Biochemist: The target is toxin RelG from Bacillota: MYYKVIYSKEAFKQLKKMDNHNKLYILSWIDKNLEDCNDPYERGKSLKEQFEGSIRYRVGDYRIITDIQVDKSLILVVNIEHRSKVYR

The starting design is a 70-residue minibinder: SEAKKELIAILEKFIKALKTGASEDVFNDIAKEYQKFADKGFDATALIEDASEEYRRALSLLKRFAEINQ

Predicted starting complex, target first:
């Protein structure tokens, strides 16, 4: 079973506002680690925040918040947060 | 074949830009070049289906990048 990545409208807007270096860094990470992966939960282990298919991934100075739809084999990128705004 | 050559030339620019850490302007220009190519209506994935994994991955990334930069 392999997962496909889709992006929310909000995640799309957030990526659009980033400089190209950070945008491409995040997109490349997602392509390598989430696109066509067989276990999105293994990649999210460093962030132990998992509520009914919700996973956060740490990518450099960003967190990628996702919704894992197991029955559809989809990873929805919901939101992308910069770590400087997130305490702890 | 002409479309395939054009697409590969764009992808080679993109791969080089990624490897060398090119400026914002270079990436913006590549995105615009891809957007013009895509507006012609070709199925880019099909055109390079038989190309190397490096080119196929580069296309996947460039599609997302250009889509976001529209």
């Amino acid at each position: 079973m392999y997962y496909k990545v889709i992006y929310s409208k909000e995640a799309f807007k957030q990526l659009k506002k980033m400089d190209n270096h950070n945008k491409l860094y995040i997109l490349s990470w997602i392509d390598k680690n989430l696109e066509d992966c067989n276990d999105p939960y293994e990649r999210g282990k460093s962030l132990k925040e998992q509520f009914e298919g919700s996973i956060r991934y740490r990518v450099g100075d960003y967190r990628i918040i996702t919704d894992i739809q197991v029955d559809k084999s989809l990873i929805l990128v919901v939101n992308i947060e910069h770590r400087s705004k997130v305490y702890r | 074949s002409e479309a395939k050559k054009e697409l590969i030339a764009i992808l080679e620019k993109f791969i080089k830009a990624l490897k060398t850490g090119a400026s914002e302007d270079v990436f913006n220009d590549i995105a615009k070049e891809y957007q013009k190519f895509a507006d012609k209506g070709f199925d880019a994935t099909a055109l390079i289906e038989d190309a190397s994994e490096e080119y196929r991955r580069a296309l996947s990334l460039l599609k997302r990048f250009a889509e976001i930069n529209q």

Where does it sit?

Structural biologist: Along the target's helical residues from F12 to K32, reaching strand residues V5 and Y7. All structures and binding effects here are computed, not measured. Each step is compared with the best design so far, the reference.

Biochemist: Does the binder's L61V variant still hold on as well?

Structural biologist: Yes, it is predicted to hold even better, and becomes the reference. In helix 4, leucine lies against target L24, L27 and S28, whereas valine meets D31. Binder L18 now reaches target L24, so the smaller side chain may let the helices settle differently.

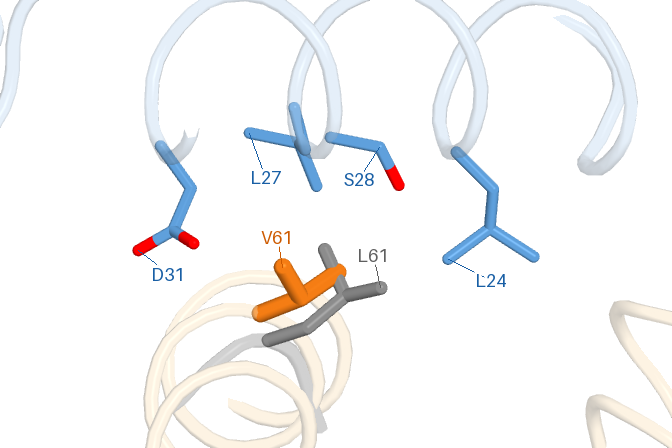
L61V beside target L24, L27, S28 and D31, with the old side chain gray, the new orange and target residues blue. In every panel, a dashed line is a polar contact in that particular model; only those that persist from model to model count as bonds in the text.

Biochemist: What's the verdict on L18E?

Structural biologist: Unfavorable: weaker predicted binding. This helix 1 position leaves target L24 and only grazes S28, while binder R57 loses its bonds to target D31. A carboxylate is probably a poor partner for leucine.

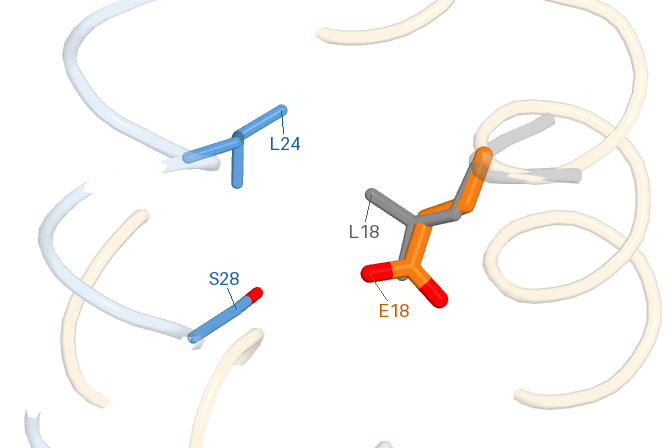
L18E with target L24 and S28.

Biochemist: How do S60E and F65P together compare with the reference?

Structural biologist: They are expected to underperform badly, with no reliable placement of the binder. In the reference's helix 4, S60 hydrogen-bonds to target D31 and F65 covers target N20, K23 and L24. Proline may disrupt the helix, but either mutation could contribute.

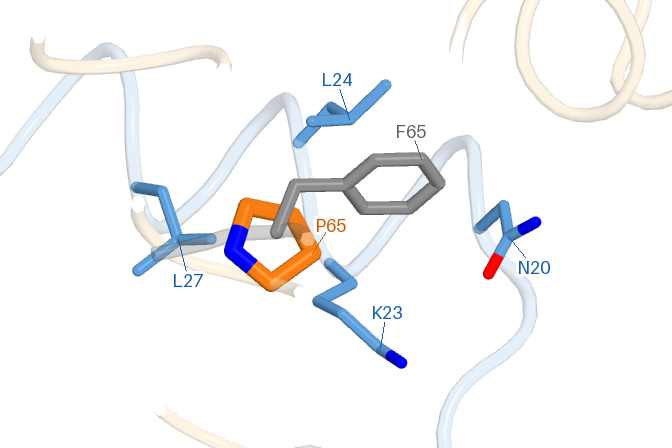
F65P with target N20, K23, L24 and L27.

Biochemist: Is binding worse or better with F14R and F27L?

Structural biologist: Far worse, as modelled. Both rings, from helices 1 and 2, rest on target L24. Arginine instead hydrogen-bonds to target S28, leucine hardly reaches L24, and binder L18 loses that contact too. Thinning this hydrophobic cover is the likely cost.

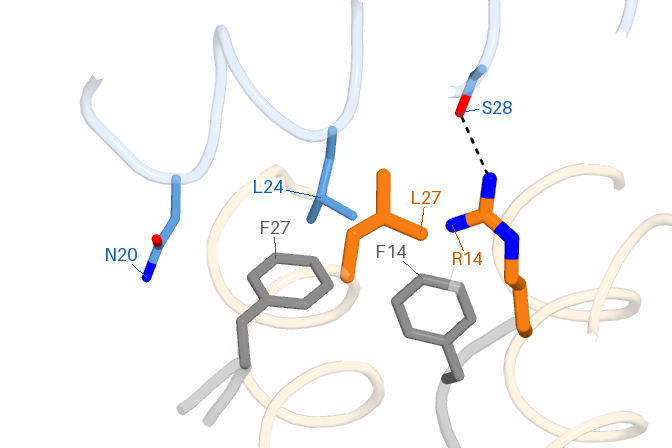
F14R and F27L with target N20, L24 and S28.

Biochemist: Does F65I undermine what the reference does well?

Structural biologist: Yes, predicted binding falls sharply, and no dependable pose emerges. Isoleucine is still hydrophobic, so spanning target N20, K23 and L24 seems to take a broad ring.

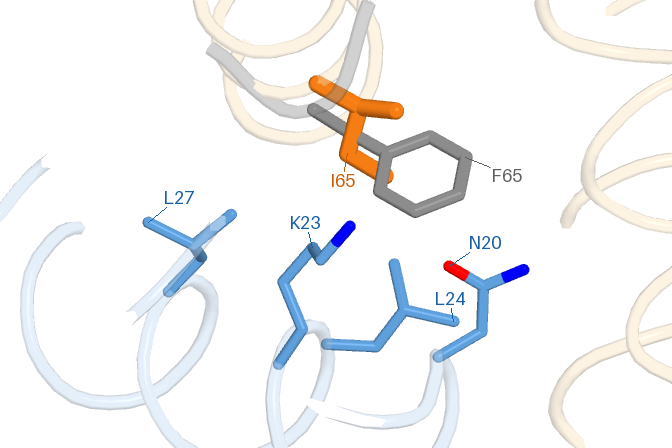
F65I with target N20, K23, L24 and L27.

Biochemist: How's binding affected by E24T?

Structural biologist: Negatively, in the prediction. This helix 2 glutamate hydrogen-bonds to the side chain and backbone of target N20, which threonine merely brushes. Those bonds apparently outweigh repulsion from nearby target D19.

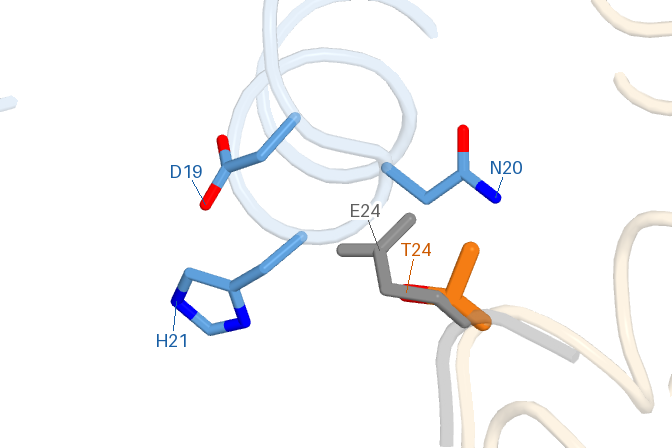
E24T with target D19, N20 and H21.

Biochemist: Does V61W hold on as well as the reference?

Structural biologist: No, it is predicted to hold far less well. Valine sits against target D31, but with tryptophan the binder has no convincing placement. The indole is probably too bulky.

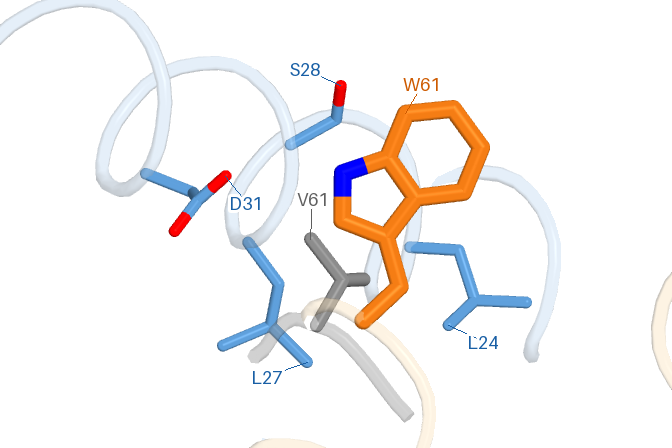
V61W with target L24, L27, S28 and D31.

Biochemist: What's the verdict on V61R with N69S?

Structural biologist: Very unfavorable: much weaker computed binding, with no trustworthy pose. In the reference, V61 touches target D31 and N69, also in helix 4, hydrogen-bonds to target K23. Arginine could pair with aspartate but may crowd the site; its effect can't be separated from serine's.

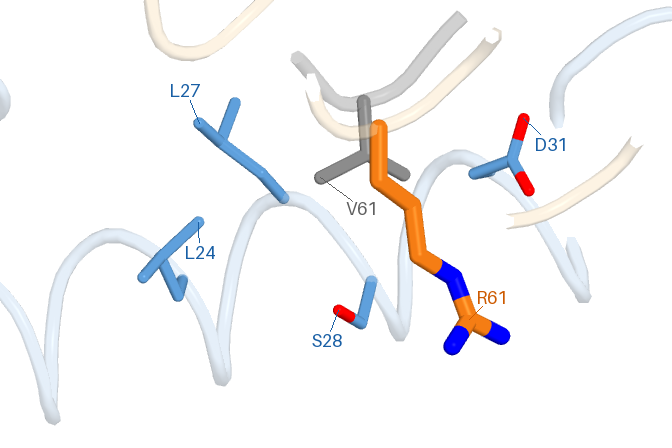
V61R with target L24, L27, S28 and D31.

Biochemist: Evaluate F14Y with E67K.

Structural biologist: The pair is predicted to fall far below the reference. Tyrosine stays on target L24 and hydrogen-bonds to its backbone, but binder L18 loses that leucine and binder E24 loses bonds to target N20. In helix 4, lysine gives up glutamate's contact with target F12. Any of these losses could matter.

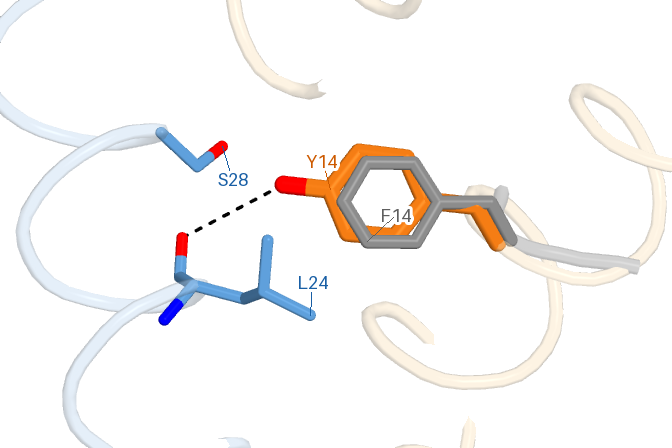
F14Y with target L24 and S28, the old binder superimposed on the new pose.

Biochemist: Worse or better with V61T and E67I?

Structural biologist: Much worse, by prediction. Isoleucine keeps the contact with target F12, and threonine replaces packing against target D31 with hydrogen bonds. However, binder R57 loses its salt bridge to D31, and binder E24 leaves target D19. The new bonds apparently don't compensate.

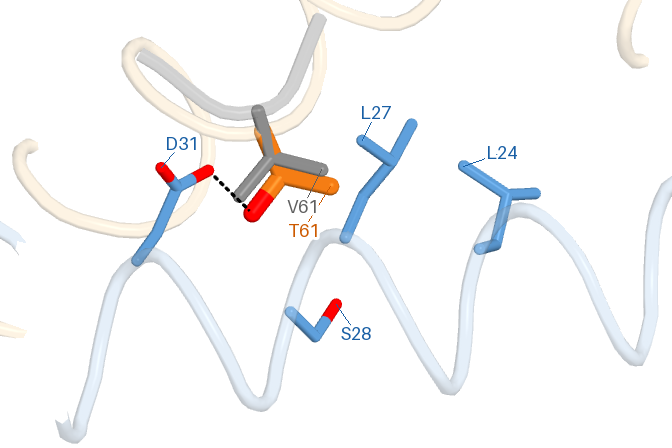
V61T with target L24, L27, S28 and D31.

Biochemist: Do E24D and R57H undermine the reference?

Structural biologist: No, they build on it, improving predicted binding, and both join V61 in the new reference. Aspartate keeps a hydrogen bond to target N20 without sitting close to negative D19. In helix 4, histidine trades the salt bridge for packing against target S28, D31 and K32, while hydrogen-bonding to D31. Less repulsion, a closer fit, or both may explain the gain.

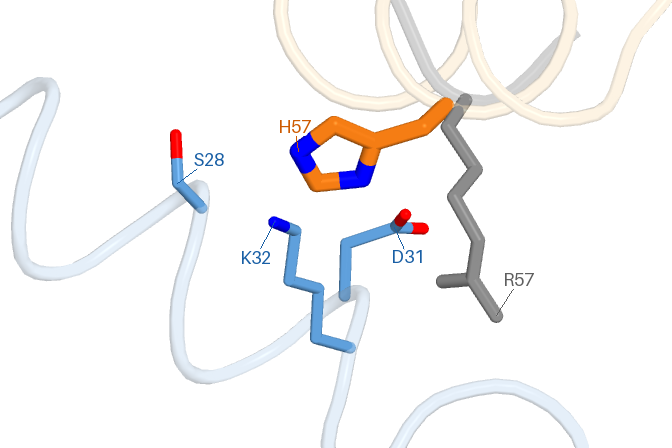
R57H with target S28, D31 and K32.

Biochemist: How's binding affected by Q70D?

Structural biologist: It isn't, really, in the model, so the reference stays. The terminal glutamine's backbone hydrogen-bonds to target K16, while aspartate only skims it, suggesting that bond contributes little.

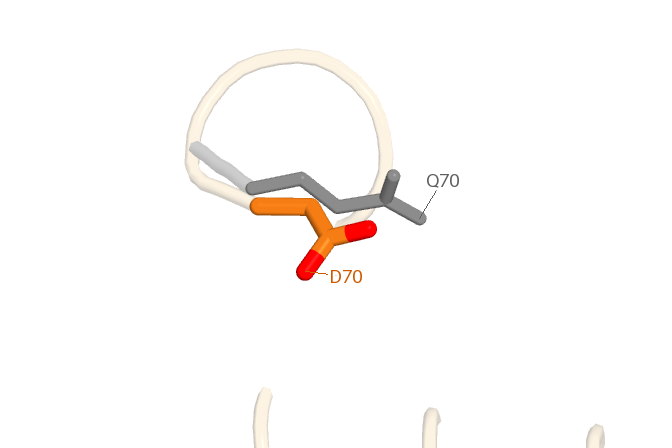
Q70D, with no target residue close enough to draw.

Biochemist: With E12D and D25S, does the binder hold on as well?

Structural biologist: Yes, about as well, as computed, and neither is carried forward. These positions in helices 1 and 2 make no lasting target contact before or after.

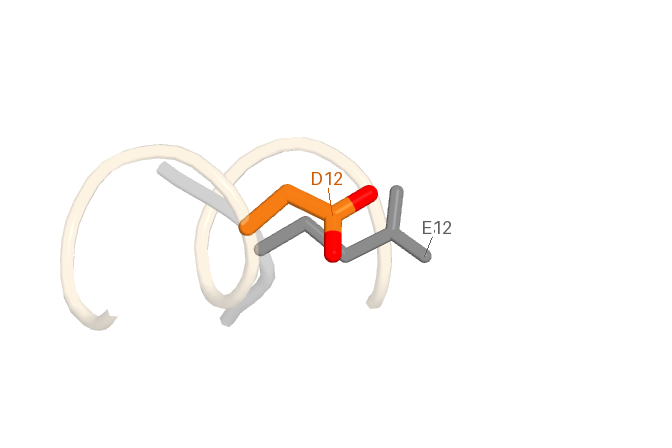
E12D, with no target residue near enough to show.

Biochemist: What's the verdict on H57R with V61L?

Structural biologist: Strongly unfavorable: far weaker predicted binding. These reversions restore the salt bridge to target D31 and leucine's contact with target L24, but sacrifice histidine's packing across S28, D31 and K32. Shape may count for more than charge pairing here.

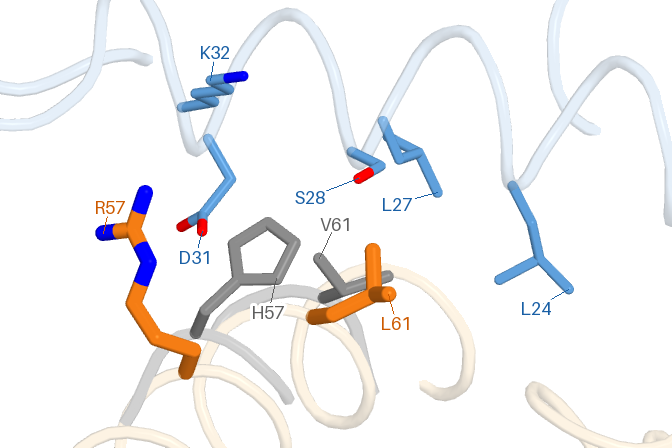
V61L and H57R with target L24, L27, S28, D31 and K32.

Biochemist: How does R64K compare?

Structural biologist: It is expected to roughly match the reference, which stays. In helix 4, lysine still lies against target Y7 and L27 but loses arginine's hydrogen bond to the V5 backbone. Binder N28 regains one to target N20, so the lost bond may be dispensable or offset.

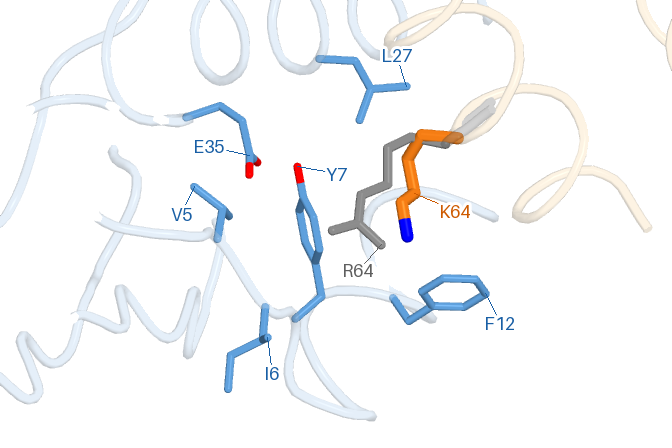
R64K with target V5, I6, Y7, F12, L27 and E35.

Biochemist: Is binding worse or better with A38E and R64K together?

Structural biologist: Neither; the prediction is about unchanged, and neither mutation is kept. Position 38, in helix 2, has no steady target contact either way. Lysine behaves as before, and binder Q70 loses its bond to target K16.

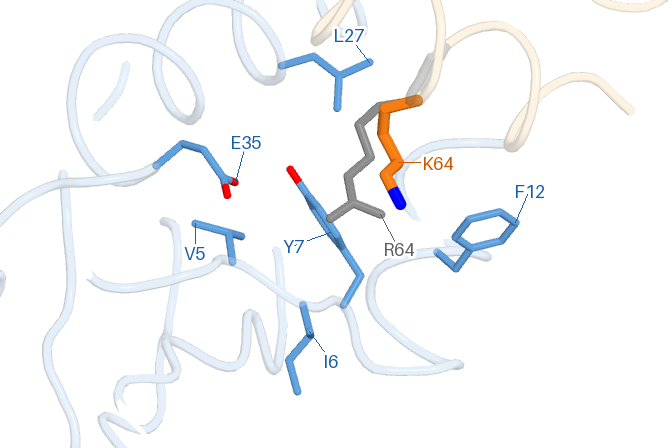
R64K in the double mutant, with target V5, I6, Y7, F12, L27 and E35.

Biochemist: Which design is best overall?

Structural biologist: The one carrying E24D, R57H and L61V, with a confidently modelled interface and far better predicted binding than the start: SEAKKELIAILEKFIKALKTGASDDVFNDIAKEYQKFADKGFDATALIEDASEEYRHALSVLKRFAEINQ

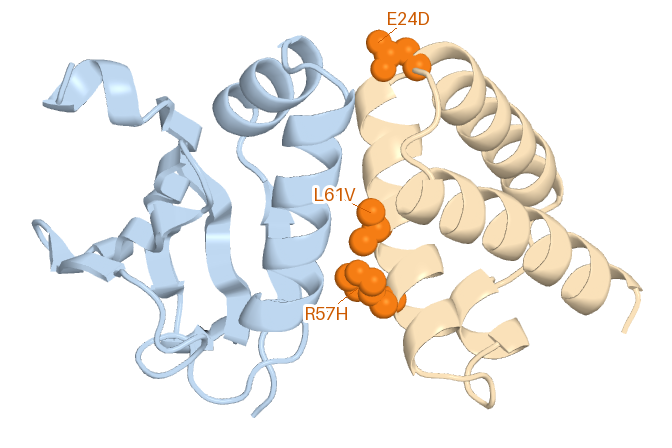
The final complex, target pale blue and binder pale orange, with side chains that differ from the start as orange spheres.

Biochemist: What does this target want from a binder?

Structural biologist: The predictions favor hydrophobic cover over target L24 from binder F14, L18, F27 and F65, with a ring at 65. Binder I68 nestles among target F12, L15 and L27, though no mutation tests it. They also favor a small nonpolar valine at binder position 61, and the combination of D24 bonding to target N20 with H57 lying across target S28, D31 and K32. Binder position 64 accepts arginine or lysine, and 12, 25, 38 and 70 tolerate the mutations tried.

They disfavor charge in the hydrophobic cover, bulk at binder position 61, and losing the hydrogen bonding between binder position 24 and target N20.